User: The target is an Arf-GAP domain-containing protein from Bilateria: MAASAKRKQEEKHLKLLREMSSLPPNRKCFDCDQRGPTYTDMTVGSFVCTSCSGILRGLNPPHRVKSISMTTFTQQEIEFLQKHGNEVSINYRIPSDKHF

The starting binder is an antibody Fv: VH: EVKLHQSGAELVNPGASVKISCKAPGYSFSLYKMEWVKQRPGHGLEWIGEIDLWDGLINYNEKFKDKATFTADTSSNTAYMQLSSLTSDDSAVYYCAKDDFLYWGQGTTVTVSS VL: DIELTQSPSSMYASLGERVTITCKASQDISFNLNWFQQKPGKSPKTLIYHTDNLMDGVPSRFSGSGSGQDYSLIISSLEFEDMGIYYCLQFFRFPPTFGGGTKLELK

Co-folded model of the target and the binder:
Amino acid sequence: MAASAKRKQEEKHLKLLREMSSLPPNRKCFDCDQRGPTYTDMTVGSFVCTSCSGILRGLNPPHRVKSISMTTFTQQEIEFLQKHGNEVSINYRIPSDKHF
Amino acid sequence: EVKLHQSGAELVNPGASVKISCKAPGYSFSLYKMEWVKQRPGHGLEWIGEIDLWDGLINYNEKFKDKATFTADTSSNTAYMQLSSLTSDDSAVYYCAKDDFLYWGQGTTVTVSS
Amino acid sequence: DIELTQSPSSMYASLGERVTITCKASQDISFNLNWFQQKPGKSPKTLIYHTDNLMDGVPSRFSGSGSGQDYSLIISSLEFEDMGIYYCLQFFRFPPTFGGGTKLELK
């Protein structure tokens, strides 16, 4: 992919992520309700704050967390987040001991 | 690339107020909070507080709640910090920062004359 | 407030030397630690975020590690341009707090 086309795709994905995180259910961290999530939890499709992303990263098994602004997302990852989000992640969480 | 541009250096009298601006790039990444930090030689760095550029929600460090006042102009993607009742202890370099402190402004030096 | 204690507060090192700077938190900060560099008269420049993630454009000789309360910044082979002051920063709990800094000087 040419460098200019790659930058355009990254800008498109970042714009979509901003739009998703602006939706009311996604404006607050999934786990602690802090406003302005900065990470995604790619294990469950949620939007979380940096503080909770560290906790999720340390779980056993760990969740896969990605910085919204600092990492690149694949089209599949964007689509996964579009189908989930903090409200639409059906049953909000996996009802296991790992999610408390 | 994120570049934060702060207003210029200020030389001010004790008891006065100063207002520092911090402008983020024109593209709309203002989903994140703008952080404010004070740096003095011998005192390190101190978090003053933050303002959410999207909805204006503010969170002050208790230490600075009577010193600093945050505002924002979301249409211009600009945050402001006003420092009031200035004393020599307020002489410092003030930074804005964004995206969990990943990107920093160039700093604004405030000098309170003695 | 969470206190960050950096060690050493200053050090001298030779070109090509391996440098390790530590940051100890007063409580578990669960990977929520950044490292930034500040050169005299310049604004801070973030090197590493979230313990061990290198910012774009930062040389691969920089690395980070740690968990819980104990974190480290490592420069595998010191270069001339690495002189300056290094700070750690936590933002796990409000208020965000900073280490006291480590001044790195050429021997």
């Amino acid at each position: 992919m040419a460098a200019s086309a790659k930058r355009k795709q990254e800008e498109k994905h970042l714009k979509l992520l901003r739009e998703m995180s602006s939706l009311p259910p996604n404006r607050k961290c999934f786990d602690c309700d802090q406003r302005g999530p900065t990470y995604t939890d790619m294990t469950v499709g949620s939007f979380v704050c940096t503080s909770c992303s560290g906790i999720l990263r340390g779980l056993n098994p760990p969740h896969r967390v990605k910085s919204i602004s600092m990492t690149t997302f694949t089209q599949q990852e964007i689509e996964f987040l579009q189908k989930h989000g903090n409200e639409v992640s059906i049953n909000y969480r996996i009802p296991s001991d790992k999610h408390f | 690339e994120v570049k934060l541009h702060q207003s210029g250096a200020e030389l001010v009298n004790p008891g006065a107020s100063v207002k520092i601006s911090c402008k983020a790039p024109g593209y709309s990444f203002s989903l994140y909070k703008m952080e404010w930090v004070k740096q003095r030689p011998g005192h390190g760095l101190e978090w003053i507080g933050e303002i959410d550029l999207w909805d204006g929600l503010i969170n002050y460090n208790e230490k600075f709640k009577d010193k600093a006042t945050f505002t924002a102009d979301t249409s211009s993607n600009t945050a402001y910090m006003q420092l009031s009742s200035l004393t020599s202890d307020d002489s410092a370099v003030y930074y804005c920062a964004k995206d969990d402190f990943l990107y920093w402004g160039q700093g604004t030096t405030v000098t309170v004359s003695s | 407030d969470i206190e960050l204690t950096q060690s050493p507060s200053s050090m001298y090192a030779s070109l090509g030397e391996r440098v390790t700077i530590t940051c100890k938190a007063s409580q578990d900060i669960s990977f929520n630690l950044n490292w930034f560099q500040q050169k005299p008269g310049k604004s801070p420049k973030t090197l590493i975020y979230h313990t061990d993630n290198l910012m774009d454009g930062v040389p691969s000789r920089f690395s980070g590690s740690g968990s819980g309360q104990d974190y480290s910044l490592i420069i595998s082979s010191l270069e001339f341009e690495d002189m300056g002051i290094y700070y750690c920063l936590q933002f796990f709990r409000f208020p965000p707090t900073f280490g006291g800094g480590t001044k790195l000087e050429l021997k």

Where does it sit?

Expert: The heavy chain (HC) reaches the target's helical R18, loop residue R35 and strand residue T38. The light chain (LC) lies along the helical stretch from T50 to G58, and both chains meet M70 in a loop. Numbering is sequential along each chain, with no antibody scheme, and residues without HC or LC belong to the target.

All structures and outcomes here come from computer prediction, with nothing measured at the bench. Each round compares a swap with the parent, the best design so far.

User: How does LC F31W fare?

Expert: It ranks lower, so the parent stays. In CDR-L1, LC F31 rests against G54 and R57. With tryptophan the model cannot place the binder reliably, so the larger ring may fit poorly, but no contacts are available to confirm that.

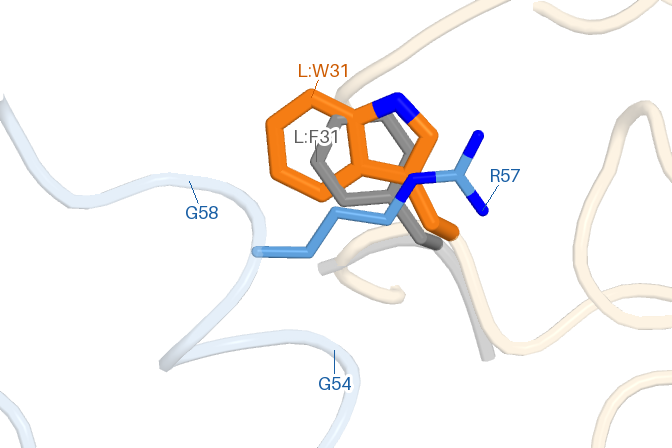
LC F31W near G54, R57 and G58, with the old side chain gray, the new one orange and target residues blue. In every panel, a dashed line is a polar contact in that particular model; a bond that most other predictions lack is treated as absent in the text.

User: What about HC D55W?

Expert: The calculation strongly favors it, and it becomes the parent. The CDR-H2 aspartate forms a salt bridge with R35. Tryptophan instead lies against S21, S22, R27, G36 and P37, with hydrogen bonds to the R35–P37 loop. The pose shifts, bringing CDR-H1 onto R7, E11 and L14 while some contacts with T50 and G54 go. A broad ring seems to suit this patch better than a charge, though the shift may share the credit.

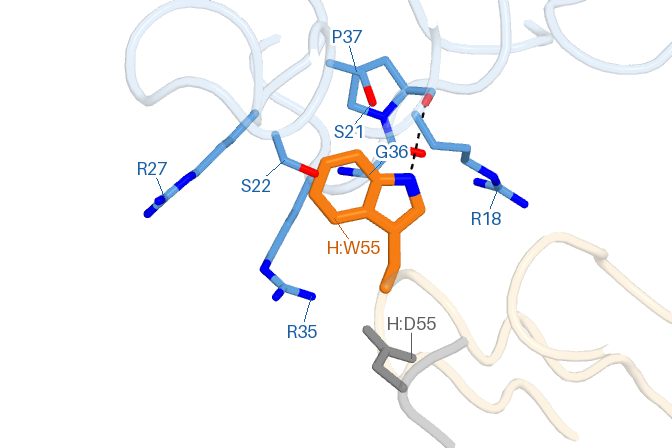
HC D55W near S21, S22, R27 and R35–P37, with the old binder laid onto the new pose.

User: And LC F91Y?

Expert: This ranks lower and is dropped. Either ring at this CDR-L3 position touches T50, but with tyrosine, HC D52 loses its salt bridge to R18 and HC W54 loses contacts with R18 and E19. The added hydroxyl may nudge the whole binder.

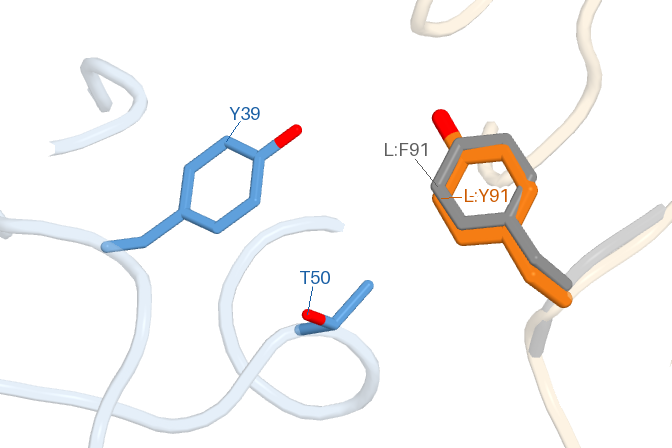
LC F91Y with Y39 and T50.

User: What does LC N32L do?

Expert: It is favored and carried forward. The CDR-L1 asparagine only grazes T50, S51, S53 and G54, whereas leucine settles against T50 and G54. A nonpolar side chain plausibly suits the threonine methyl and the helix surface that glycine leaves exposed. The gain comes despite LC Y49 leaving M70.

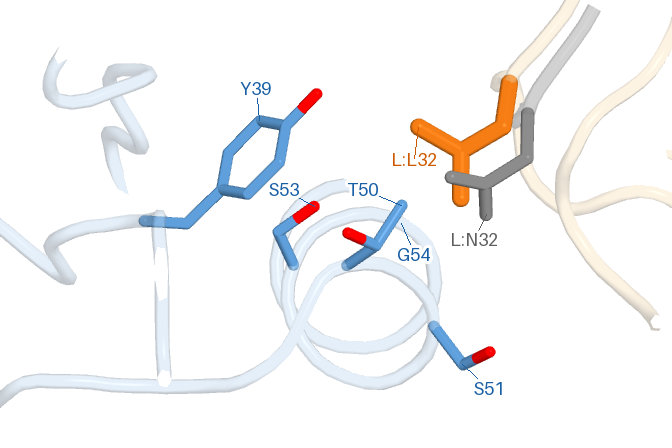
LC N32L beside Y39, T50, S51, S53 and G54.

User: How about HC S28P?

Expert: The ranking is about level, so serine stays. Proline turns a glancing CDR-H1 contact with E11 into closer packing, and HC Y27 gains a hydrogen bond to E10, yet neither brings a net benefit.

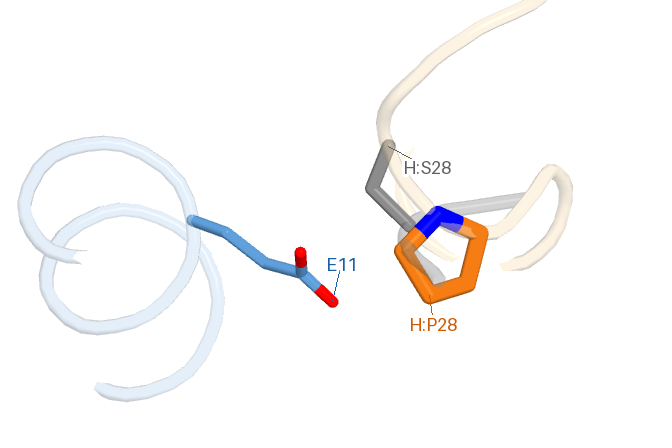
HC S28P next to E11.

User: What happens with HC Y32L?

Expert: Little changes in rank, and the parent is kept. Tyrosine and leucine both merely brush R18, so this CDR-H1 side chain appears to contribute little in this parent.

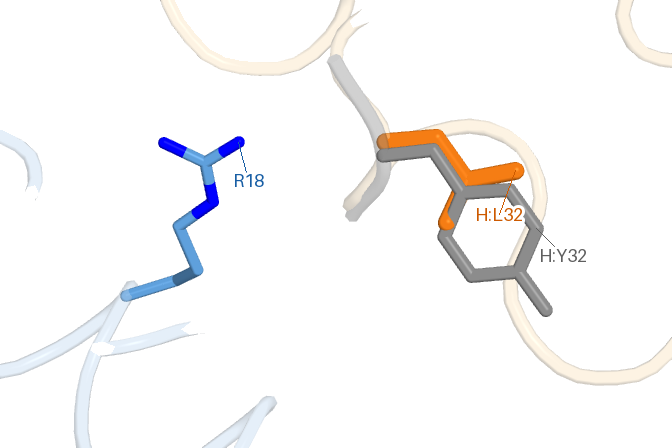
HC Y32L with R18.

User: And HC W54E?

Expert: It ranks far lower and is set aside. The CDR-H2 tryptophan covers R18 and E19 and hydrogen-bonds to S22 and the R18 backbone. Glutamate keeps only packing against R18, and the HC D52 salt bridge disappears. An acid might seem a natural partner for arginine, but it gives up the ring's surface and may be repelled by E19 and HC D52.

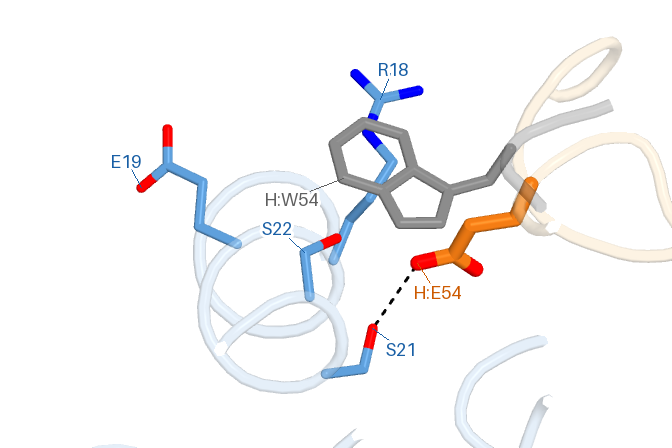
HC W54E among R18, E19, S21 and S22.

User: How does HC L102G come out?

Expert: It ranks higher, making it the new parent. The CDR-H3 leucine presses on M70, which glycine scarcely reaches. However, HC D99 and LC Y49 now meet M70 in place of HC D100 and LC H50, and HC Y32 reaches S69. Removing bulk may let this target loop sit more comfortably between the chains.

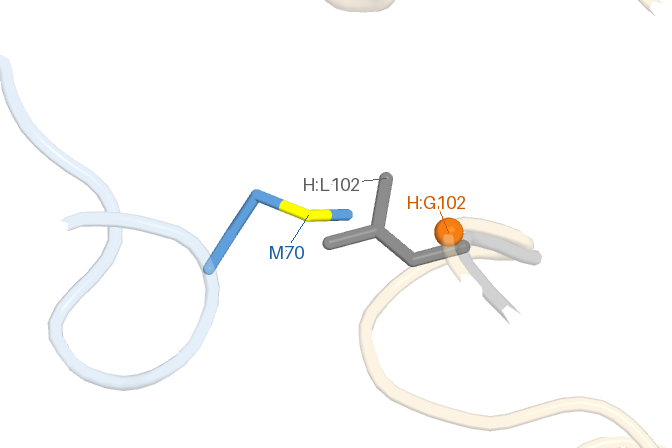
HC L102G beside M70.

User: What about HC D52S?

Expert: The calculation strongly disfavors it, so aspartate stays. That CDR-H2 residue forms a salt bridge with R18, while the shorter, uncharged serine holds no lasting target contact. CDR-H1 also loses contacts with E11 and L14, suggesting that the charge pair positions the heavy chain along this helix.

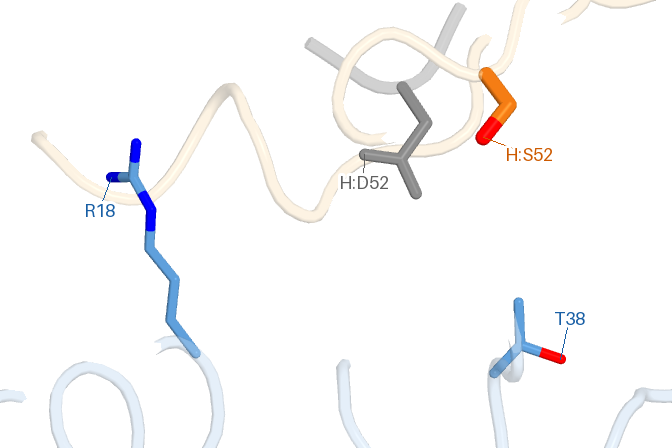
HC D52S with R18 and T38.

User: And LC N53H?

Expert: It ranks about the same and is not adopted. Asparagine and histidine alike only skim R57 from CDR-L2, consistent with a position at the rim of the interface.

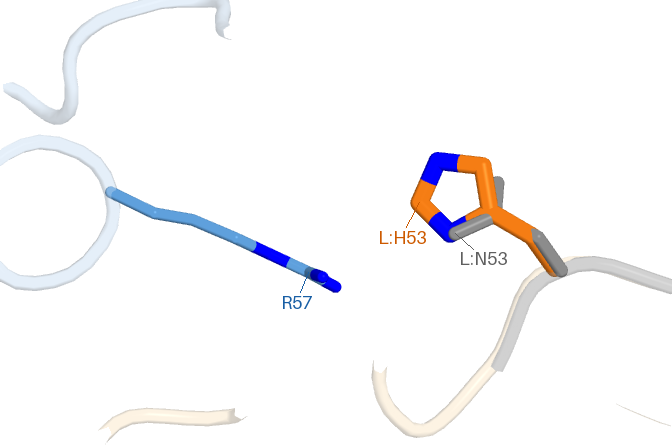
LC N53H near R57.

User: What does LC F92M do?

Expert: The ranking holds steady, and the parent stands. In CDR-L3, methionine reproduces the phenylalanine's packing on S51 and I55 and its backbone hydrogen bond to S51, so a ring seems unnecessary.

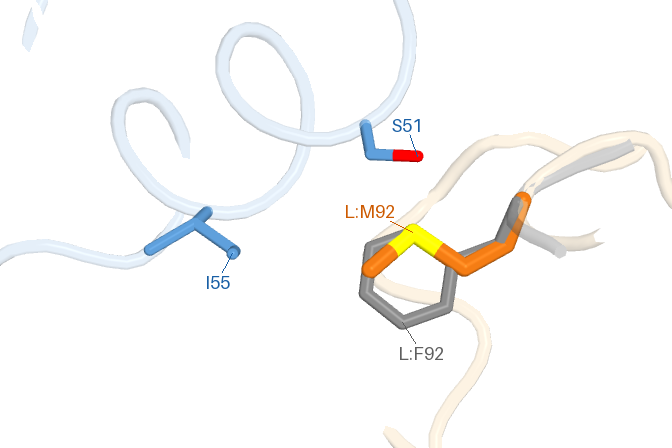
LC F92M against S51 and I55.

User: How does HC Y32L fare in the current parent?

Expert: Again it is about level, and tyrosine stays. This time HC Y32 hydrogen-bonds to E11 and touches E11, L14 and S69, all of which leucine gives up for a faint contact with R18. HC L31 gains packing on R18, which might compensate, but the contacts do not really explain the tie.

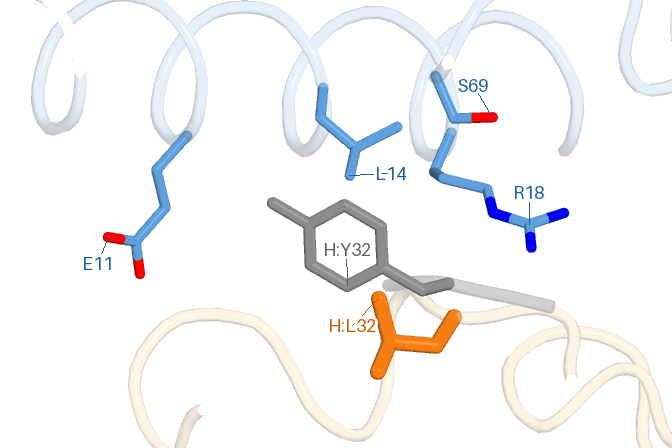
HC Y32L with E11, L14, R18 and S69.

User: And HC Y32K?

Expert: Lysine ranks far lower and is discarded. It touches S69 and bonds to its backbone, but leaves E11 and L14, while HC S28 and HC L31 also lose their hold on E11. Since leucine is tolerated, losing the ring cannot be the whole reason. A positive charge near K15 and R18 is a plausible culprit.

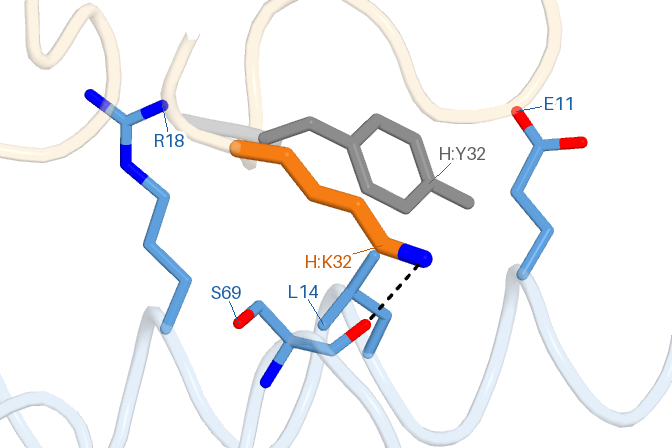
HC Y32K with E11, L14, R18 and S69.

User: What about LC F92G?

Expert: The calculation is roughly indifferent, so the parent carries on. Packing against S51 and I55 vanishes, but the backbone hydrogen bond to S51 survives. Together with the methionine result, this suggests the side chain matters little.

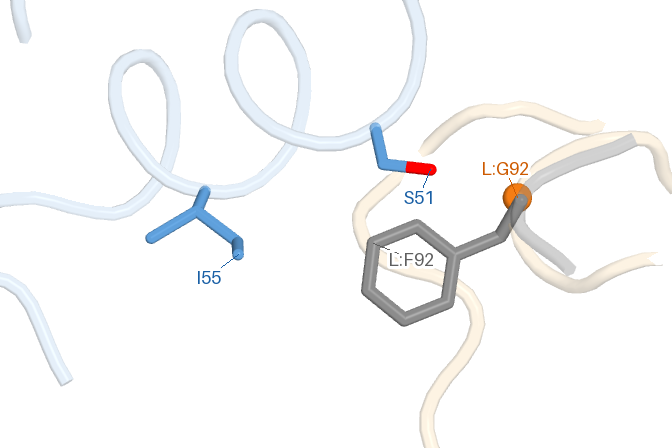
LC F92G beside S51 and I55.

User: How does HC L57I do?

Expert: It ranks alongside the parent and is not kept. The CDR-H2 leucine hardly reaches R35 and G36. Isoleucine makes firmer contact with R35, but HC Y32 leaves S69, so the small changes may cancel.

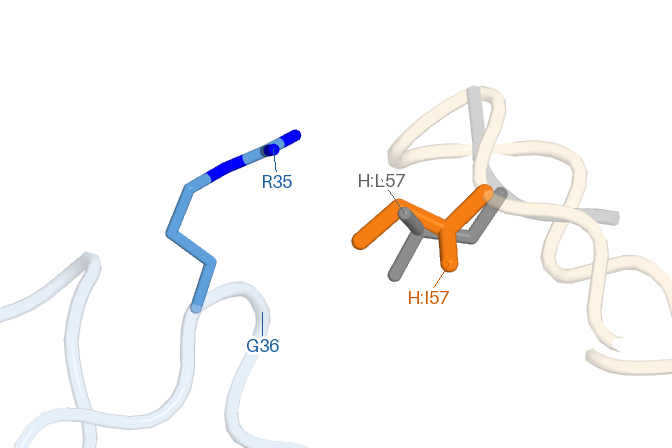
HC L57I near R35 and G36.

User: And HC L31Q?

Expert: That swap is disfavored, and leucine remains. From CDR-H1 it lies across E11, L14 and K15. Glutamine keeps L14 and the backbone hydrogen bond to R18, and adds packing on R18, but leaves E11 and K15. HC S28 and HC Y32 lose bonds to E11 too. A nonpolar side chain probably fits better against L14 and the carbon stems of its charged neighbors.

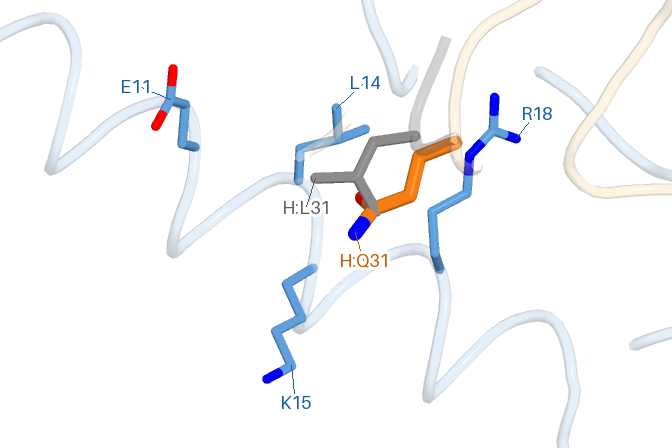
HC L31Q along E11, L14, K15 and R18.

User: What happens with LC F91T?

Expert: It ranks lower, leaving the parent in place. The small threonine makes only slight contact with T50, where phenylalanine packs, and CDR-H1 loses contacts with R7 and E11. Both replacements tried here add polarity and disturb the heavy chain, so the plain ring may help seat the whole Fv.

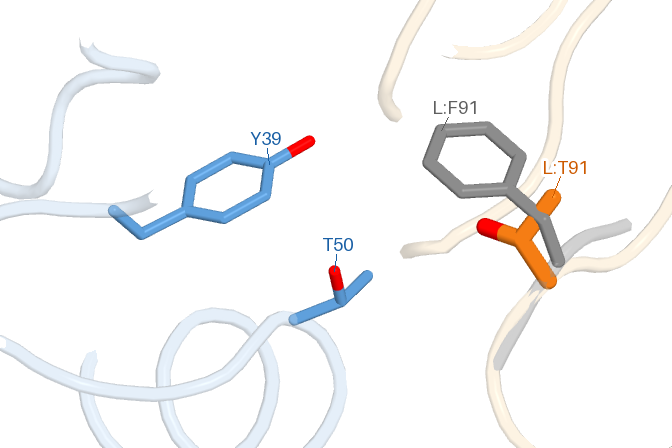
LC F91T with Y39 and T50.

User: How about HC W54A?

Expert: Alanine is disfavored, so tryptophan stays. The packing on E19 and the hydrogen bonds to R18 and S22 go, leaving a light touch on R18. New contacts elsewhere with L14, R35 and M70 do not make up the difference. The drop is milder than with glutamate, suggesting that losing the ring hurts and adding an acid hurts further.

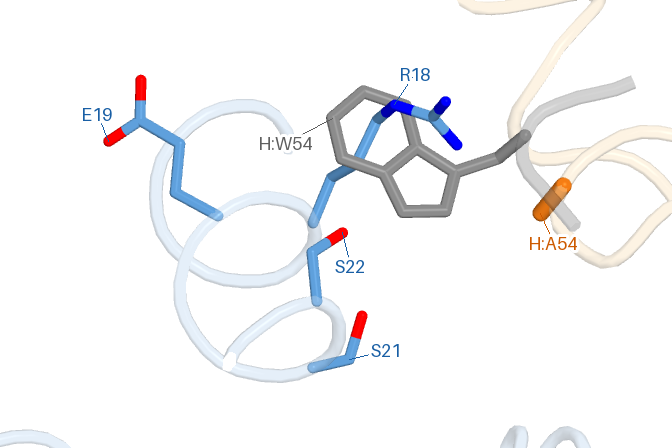
HC W54A among R18, E19, S21 and S22.

User: Which design comes out best?

Expert: The one carrying HC D55W/L102G and LC N32L. It ranks far higher than the start, with a confidently predicted interface, though whether it really binds is unknown.

Its sequence is: VH: EVKLHQSGAELVNPGASVKISCKAPGYSFSLYKMEWVKQRPGHGLEWIGEIDLWWGLINYNEKFKDKATFTADTSSNTAYMQLSSLTSDDSAVYYCAKDDFGYWGQGTTVTVSS VL: DIELTQSPSSMYASLGERVTITCKASQDISFLLNWFQQKPGKSPKTLIYHTDNLMDGVPSRFSGSGSGQDYSLIISSLEFEDMGIYYCLQFFRFPPTFGGGTKLELK

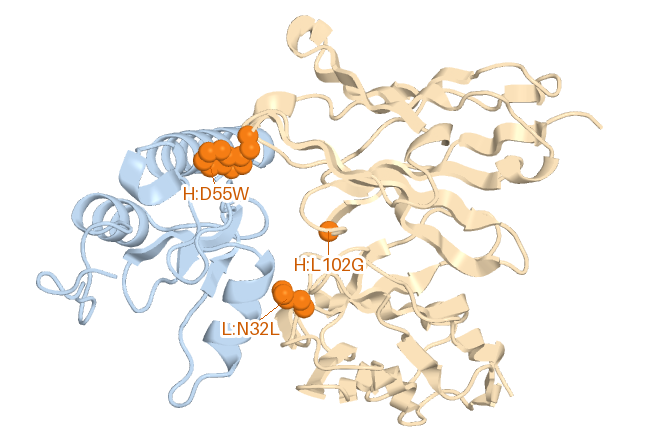
The whole final complex, with the target pale blue, the binder pale orange and side chains that differ from the start as orange spheres.

User: What does this target want from a binder?

Expert: The predictions favor a CDR-H2 with an acid at HC 52 for R18, a large ring at HC 54 over R18 and E19, and another at HC 55 between S21, S22 and the R35–P37 loop. They favor nonpolar packing from HC L31 on the helix around L14, and from LC L32 and LC F91 at T50, with room left at HC 102 beside M70. LC D52 also pairs with R57, though no swap tests it.

HC 28, HC 57, LC 53 and LC 92 tolerate the replacements tried, and HC 32 accepts leucine. The predictions argue against removing the HC 52 charge, shrinking HC 54 or making it acidic, placing lysine at HC 32, adding polarity at HC 31 or LC 91, and enlarging LC F31 to tryptophan.